# Designing a minibinder for a PRC-barrel domain-containing protein

The target is a PRC-barrel domain-containing protein from the Parcubacteria group.

Target sequence: MGIKEFFYDNVRYQIDNTKTVGNGGDIDETTFTIFVDKGVPEKFLEGIAVHEIEERKLLKKGHSYVFSHNEAQKKEAEFYEKIYGKDSGVKVLGEEEKVILTITHRRSVSKKSKIISQELENVPPPARPIIDIDNILQVIFDNKRYIIDNTERLIGTLVDIYEKGDGGTIYIDRDVPERFYEGLMLSELVTRKSLKKGLSWREANAEGNKAEEEYLVSEYGAQEGKELIADEMNFQAWKFATEKKEFNLPDGTGHKVIYEKDEILPK

Starting binder: MRLNFEYFEKLKGRSKEEKEAIIEMWHIAAEMYYEFVKEKGRPLTKSDKKEFKEILYKKFKENFPFLSEDDFLDVLDFFF

The predicted pose of the binder on its target:
């Protein structure tokens, strides 16, 4: 535990292993400092530094969080092979991951998209993202890649999903605050998966709600997670209370509708 | 938690009048929920949720006596 110098790619960094760091590692480019959680053993410090440096490089080039993370893990594994021996990279990376999970319980979501992650192959981002959100351009669920489109108002729902091939588009009403995106998308994805398994709508919706609560409480803690759910429900109720009459029923028509109002904004 | 496309698929085969009444029932529930939470000024307790369900059920019986108990439960169970 302490501060140590680390030379990487012709740059002098310092690794600060003295503080609590929620994700196990972070980087401050203005001071060239990599922060590593104080509970992380010495053997992982430089590998984590490689990961943070490489991930940030790719994020700055405009790559997605998931792609950048996976490429950073490859670089980290390569680094571990250089210092611990041939064929050790994936094994040491696995040991590190278990340590990080034990030490930390949070995931950063404000600047990186990672709601429900499975391994992402080298899948390029969409050629033209429909959504201009600083920290949510896409999500991976059940090995499918979804593009997020928040540019239109929806009627009768806050979230809708259009499936196509091995991916699709998740439409989120443009008035929805970003802090509700994770919960709404997860709930809808799980609800649809449950319906495909033959559950009733009520049962499927309950599964979606359960998954959403478990995720948000795990990610943000019981108090903040439940407050997010309560705030989301309040926003939804306000939106439905003000959204009257003029919606397309799904009797063989599209279910995405543009409407001209107005405002919302519960807290 | 939302009224969504999958719910409307469940309503396939219902008359236009029934669908419109069910949609109105959801709007009423959403409006009453929003005002109930605002009036409480705090997160809802289990007791508050039970109180809200009872208020909604009474409102639904009064305004939509031609809809089924299952139609009511879809809405009541949705909020909690």
């Amino acid at each position: 535990m302490g501060i140590k110098e680390f030379f990487y790619d012709n740059v002098r960094y310092q690794i600060d292993n003295t503080k609590t760091v929620g994700n196990g590692g972070d980087i401050d480019e203005t001071t060239f400092t990599i922060f590593v959680d104080k509970g992380v053993p010495e053997k992982f410090l430089e590998g984590i530094a490689v990961h943070e440096i490489e991930e940030r490089k790719l994020l700055k080039k405009g790559h997605s969080y998931v792609f950048s993370h996976n490429e950073a893990q490859k670089k980290e594994a390569e680094f571990y092979e250089k210092i611990y021996g041939k064929d050790s990279g994936v094994k040491v990376l696995g040991e590190e991951e278990k340590v990080i999970l034990t030490i930390t319980h949070r995931r950063s979501v404000s600047k990186k998209s990672k709601i429900i992650s499975q391994e992402l192959e080298n899948v390029p981002p969409p050629a033209r993202p429909i959504i201009d959100i600083d920290n949510i351009l896409q999500v991976i669920f059940d090995n499918k890649r979804y593009i997020i489109d928040n540019t239109e108002r929806l009627i009768g729902t806050l979230v809708d999903i259009y499936e196509k091939g091995d991916g699709g588009t998740i439409y989120i009403d443009r008035d929805v605050p970003e802090r509700f995106y994770e919960g709404l998308m997860l709930s809808e994805l799980v609800t649809r998966k449950s319906l495909k398994k033959g559950l009733s709508w009520r049962e499927a919706n309950a599964e979606g709600n359960k998954a959403e609560e478990e995720y948000l409480v795990s990610e943000y803690g019981a108090q903040e997670g439940k407050e997010l759910i309560a705030d989301e429900m309040n926003f939804q109720a306000w939106k439905f209370a003000t959204e009257k009459k003029e919606f397309n029923l799904p009797d063989g028509t599209g279910h995405k509708v543009i409407y001209e109002k107005d405002e919302i904004l519960p807290k | 938690m939302r009224l969504n496309f999958e719910y409307f698929e469940k309503l396939k085969g219902r008359s236009k009048e029934e669908k419109e009444a069910i949609i109105e029932m959801w709007h009423i529930a959403a409006e009453m929920y929003y005002e109930f939470v605002k009036e409480k000024g705090r997160p809802l307790t289990k007791s508050d949720k039970k109180e809200f369900k009872e208020i909604l059920y009474k409102k639904f019986k009064e305004n939509f006596p031609f809809l089924s108990e299952d139609d009511f439960l879809d809405v009541l169970d949705f909020f909690f």

All structures and effects here are computed rather than measured, and each outcome reflects a model's assessment of the interface.

## Trial 1: D70Q + D74S

What happens when two aspartates in binder helix 4 turn neutral?

Prediction: The effect is negative, and no reliable pose emerges. Both formed salt bridges with target Arg202, which glutamine and serine cannot replace, so lost charge pairing is a plausible cause.

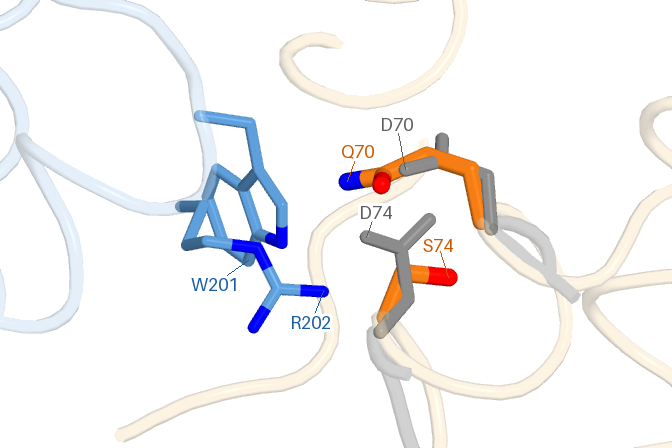
D70Q + D74S near Trp201 and Arg202, with old side chains gray, new ones orange and target residues blue. Only one of the repeated predictions is pictured each time, with dashes for its possible hydrogen bonds; some don't hold up in repeat predictions, and the text doesn't count them.

## Trial 2: I23L + A30V + D70Q + F78Y

How do these four swaps fare?

Prediction: Their effect is negative, and the binder's placement is uncertain. Ile23, Ala30 and Phe78 lay against target residues including Phe247, Phe240 and Met233, respectively. Reshaping them may disturb the fit, but Asp70's salt bridge also goes.

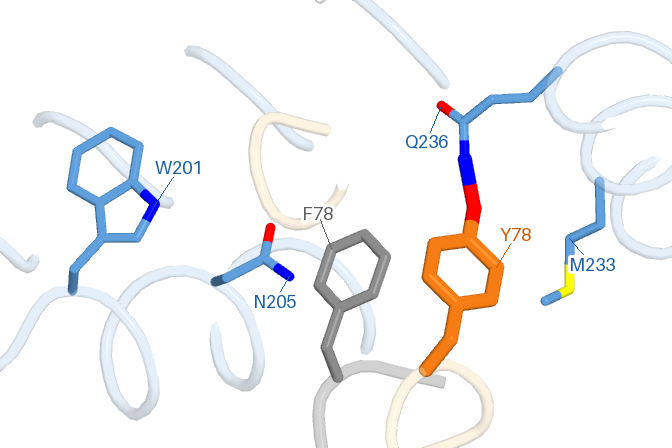
F78Y beside target Trp201, Asn205, Met233 and Gln236.

## Trial 3: E6D + K19E + A30N + Y33W

What follows from altering binder helices 1 and 2?

Prediction: A negative effect, without a dependable pose. Lys19 paired with target Asp251, which glutamate could repel. Shortening Glu6 by target Arg192, or enlarging Ala30 and Tyr33 by target Ala237, could also hurt.

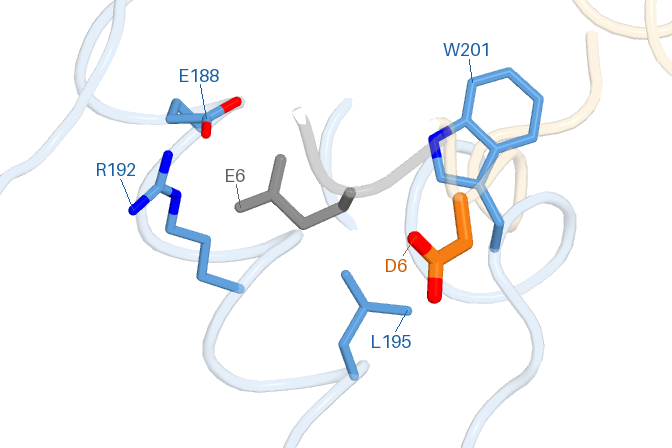
E6D, overlaid on the earlier pose, near target Glu188, Arg192 and Leu195.

## Trial 4: E31K + F79W

What do a charge reversal and a larger ring bring?

Prediction: The effect is strongly positive, and this becomes the working design. Lys31 rests on target Ala241 as glutamate did. Trp79 retains the contact with target Met233 and adds Ala237, suggesting fuller nonpolar coverage. The binder also shifts, bringing its Arg2 to target Trp201 and Asn205. Neither swap earns sole credit.

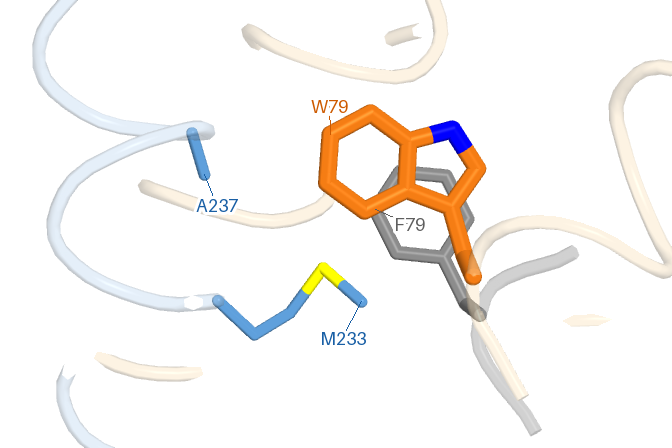
F79W beside target Met233 and Ala237.

## Trial 5: M1A + N4S + Y7W + K16E

How does the design respond to changes toward its N-terminus?

Prediction: A large negative effect results. In a shifted pose, Ala1 lacks methionine's packing on target Gly156 and Phe240, and Ser4 loses the hydrogen bond to target Glu188. Trp7 still meets target Trp201 and position 16 remains without lasting contacts, so the shortened residues seem likelier causes.

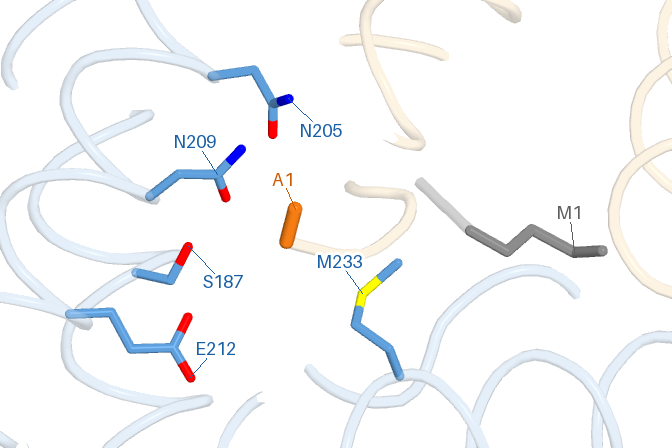
M1A near target Asn205 and Asn209, with the old binder overlaid on the new pose.

## Trial 6: N4S + F5K + K10Q + D77Y

What if Ser4 has different companions?

Prediction: The effect is strongly negative. The binder moves, and Ser4 only grazes the target. Lys5 loses phenylalanine's contacts with target Asp160 and Tyr162, Gln10 draws back from target Trp201, and Tyr77 gives up a salt bridge to target Arg202. Any of these could contribute.

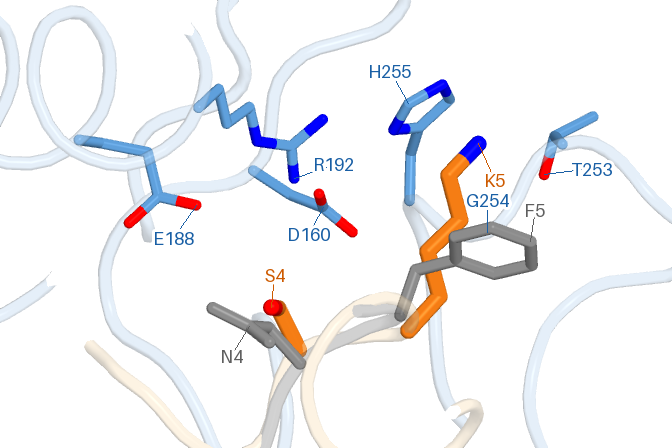
F5K + N4S near target Asp160, Glu188 and Arg192, with the old binder overlaid on the new pose.

## Trial 7: F5S + E9K + R42L + F78Y

How does this mix of polar and nonpolar swaps perform?

Prediction: Its effect is positive, and all four enter the working design. Ser5's small hydroxyl adds hydrogen bonds to target Asp160 and Arg192, while Tyr78's suits a new bond to target Gln236. Leu42 reaches target Ala230 and Asn234, where arginine made no lasting contact. Position 9 stays off the interface. The gain may be shared.

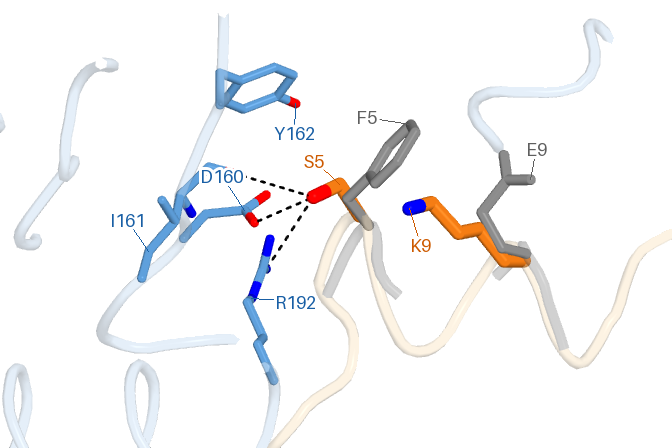
F5S + E9K with target Asp160, Tyr162 and Arg192.

## Trial 8: M1G + F8L

What comes of trimming two hydrophobic side chains?

Prediction: The effect is sharply negative. Gly1 has no side chain to cover target Gly156 and Phe240, while Leu8 trades target Phe247 for Leu249. The pose shifts, and binder Asn4 loses its bond to target Val159's backbone. Together with trial 5, this suggests Met1 anchors the N-terminus.

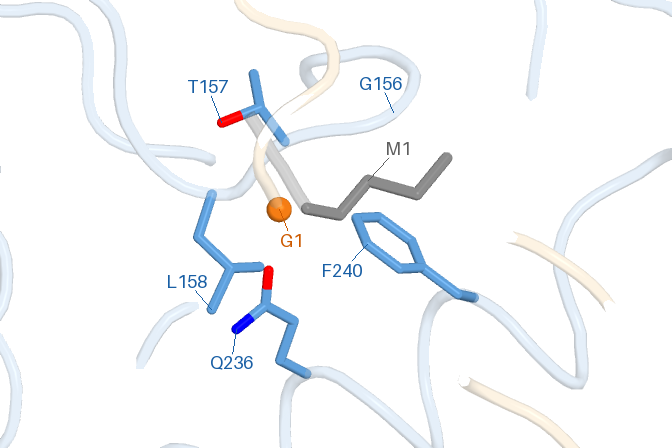
M1G near target Gly156, Thr157, Gln236 and Phe240.

## Trial 9: Y7Q + P43I

What happens when helix 1 loses a tyrosine and a loop loses proline?

Prediction: The effect is negative. Gln7 still touches target Trp201, though without an aromatic face, and Ile43 newly meets target Glu227. The binder shifts and its Met1 leaves target Gly156 and Phe240, possibly outweighing the gains.

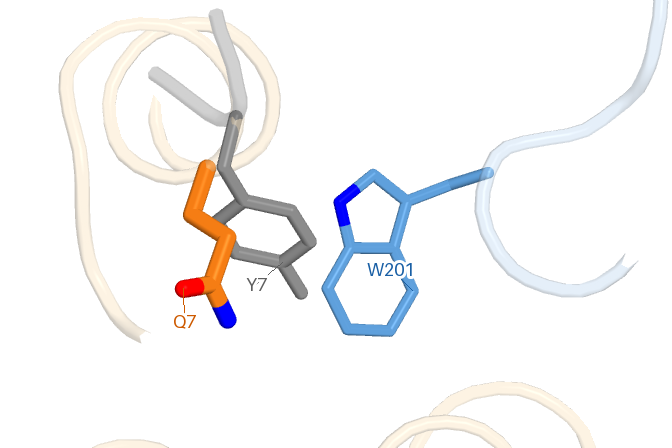
Y7Q beside target Trp201.

## Trial 10: L73R + D74R

How do two arginines fare in binder helix 4?

Prediction: They have a strongly negative effect, leaving no trustworthy pose. Leu73 lay against target Arg202 and Asp74 against target Trp201. Added positive charge probably repels Arg202.

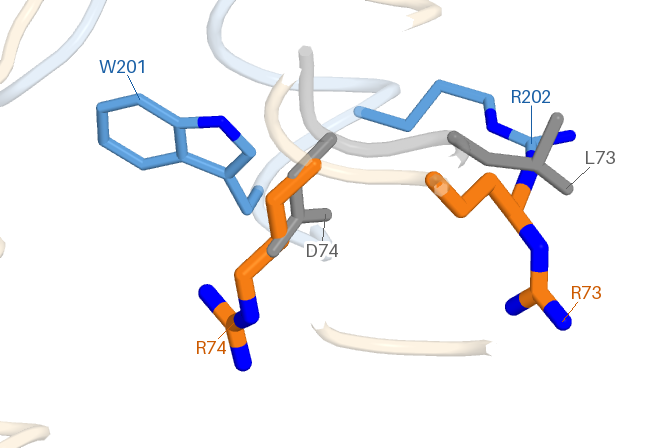
L73R + D74R near target Trp201 and Arg202.

## Trial 11: E20D + H27Y

What do these swaps in binder helix 2 change?

Prediction: The effect is essentially neutral, so neither is kept. Tyr27 exchanges histidine's contact with target Val257 for packing on Phe240 and hydrogen bonds to Glu243 and the Gly156 backbone. Position 20 has no lasting contact either way. The contacts do not explain the absence of a gain.

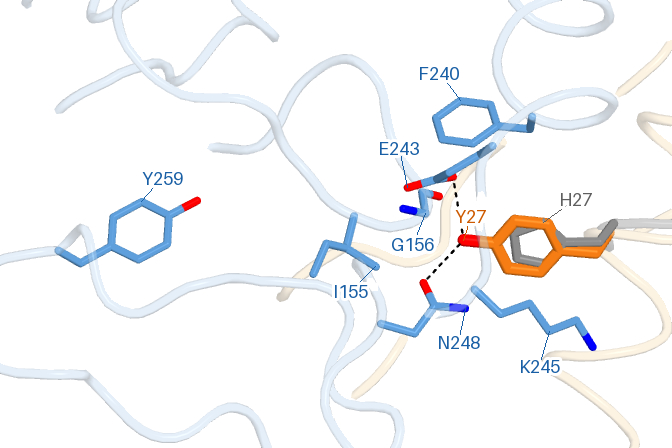
H27Y near target Gly156, Phe240 and Glu243.

## Trial 12: N4G + K31A + L42K + P73 substitution L73P

What results from this set, which includes a glycine and a proline?

Prediction: The effect is strongly negative, with no credible pose. Gly4 lacks the amide for bonding to target Val159 and Glu188, and Pro73 may distort helix 4. Packing on target Ala241 by Lys31, and on target Asn234 by Leu42, is also at risk.

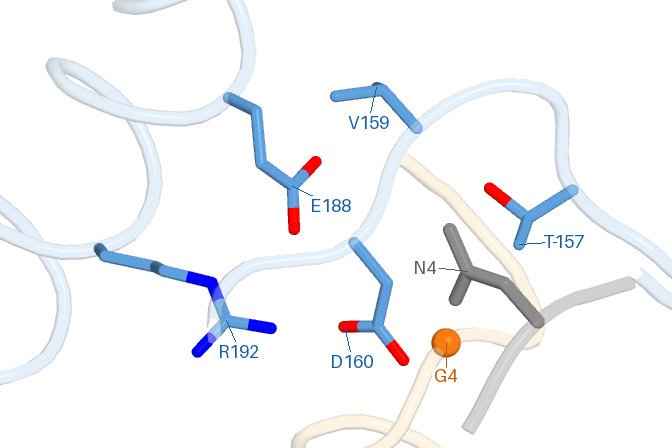
N4G near target Thr157, Val159, Asp160 and Glu188.

## Trial 13: D74S + D77E

What if one acid goes while another lengthens?

Prediction: The net effect is about neutral, and the working design stands. As the pose shifts, Ser74 largely leaves target Trp201, while Glu77 forms a salt bridge with target Arg202 and a backbone hydrogen bond to Asn205. One swap may offset the other.

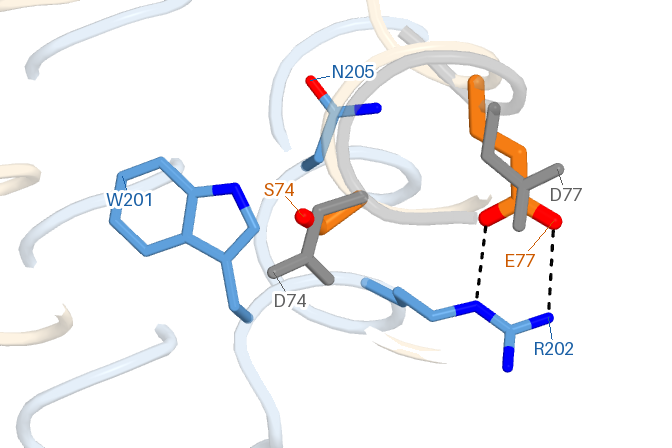
D74S + D77E near target Trp201, Arg202 and Asn205.

## Trial 14: N4V + W79L

How do aliphatic side chains serve at these positions?

Prediction: A large negative effect appears, and the pose is unresolved. Valine cannot make Asn4's side-chain hydrogen bonds, and leucine offers less surface than Trp79 for target Met233 and Ala237. Either loss could matter.

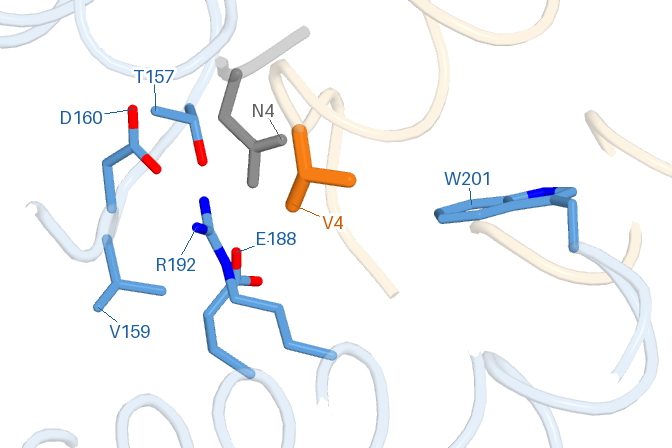
N4V near target Val159, Asp160 and Glu188.

## Trial 15: F8L + H27Y

What happens when these previously tried swaps are paired?

Prediction: The effect is positive, and both join the working design. Tyr27 bonds to target Gly156's backbone and lies against Phe240, Lys245 and Phe247. Leu8 leaves target Phe247 and only brushes Pro250. The smaller leucine may let tyrosine reach Phe247, a contact absent in trial 11. This also points to M1G as trial 8's likelier problem.

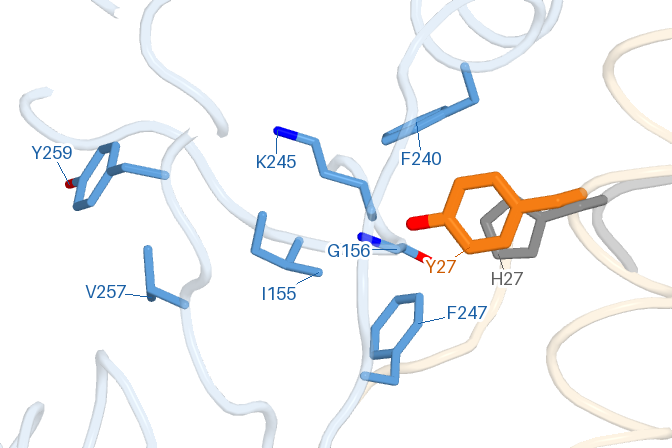
H27Y near target Gly156, Phe240, Lys245 and Phe247.

## Trial 16: R2P + K19V

What does replacing two basic residues do?

Prediction: The effect is negative, so neither is kept. Pro2 meets target Gln236 and Phe240 but forfeits arginine's salt bridge to Glu188, packing on Trp201 and hydrogen bond to Asn205. Binder Met1 is displaced too. Val19 touches target Leu249 as lysine did, making R2P the likelier cause.

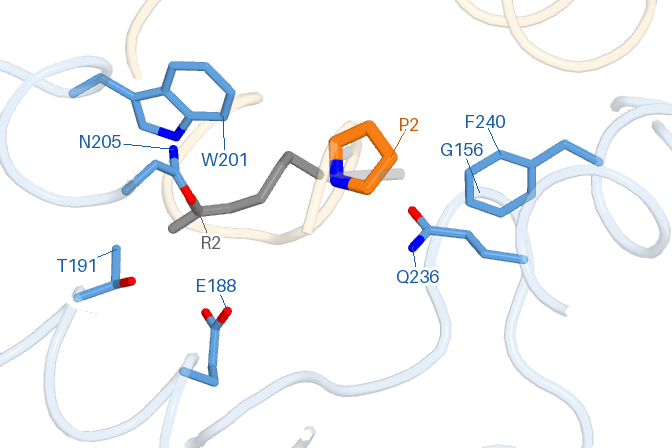
R2P near target Glu188, Trp201, Asn205 and Phe240.

## What the predictions favor

The best design comes from trial 15 and carries F5S + F8L + E9K + H27Y + E31K + R42L + F78Y + W79's F79W swap. Its predicted interface is confident and far better than the starting one.

Final binder: MRLNSEYLKKLKGRSKEEKEAIIEMWYIAAKMYYEFVKEKGLPLTKSDKKEFKEILYKKFKENFPFLSEDDFLDVLDYWF

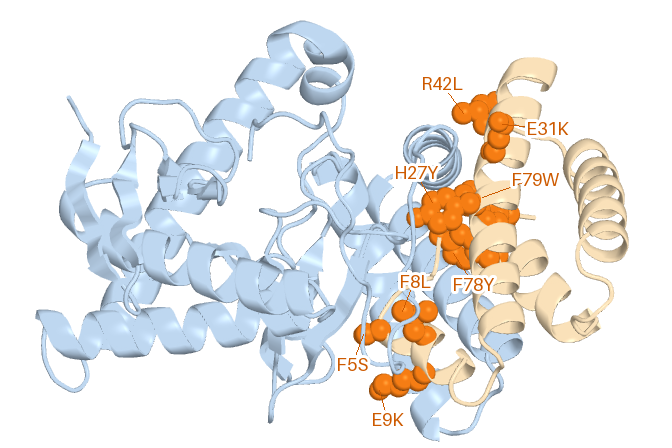
The final complex, with target pale blue, binder pale orange and changed side chains as orange spheres.

Because swaps always came in groups, preferences at single positions remain inferences. At the binder's N-terminus, the predictions favor a long hydrophobic Met1 against target Phe240, a basic Arg2 by target Glu188, and small hydrogen-bonding Asn4 and Ser5 along the target's Val159–Asp160 strand.

Elsewhere they favor aromatic rings: Tyr7 on target Trp201, Tyr27 (paired with Leu8) on target Phe240 and Phe247, and Tyr33, Tyr34, Tyr78 and Trp79 along the target helix bearing Met233 and Ala237. Target Arg202 appears to suit an acid at binder position 77.

The predictions argue against shrinking Met1, replacing Asn4, introducing proline at position 2 or 73, and placing positive charge opposite target Arg202.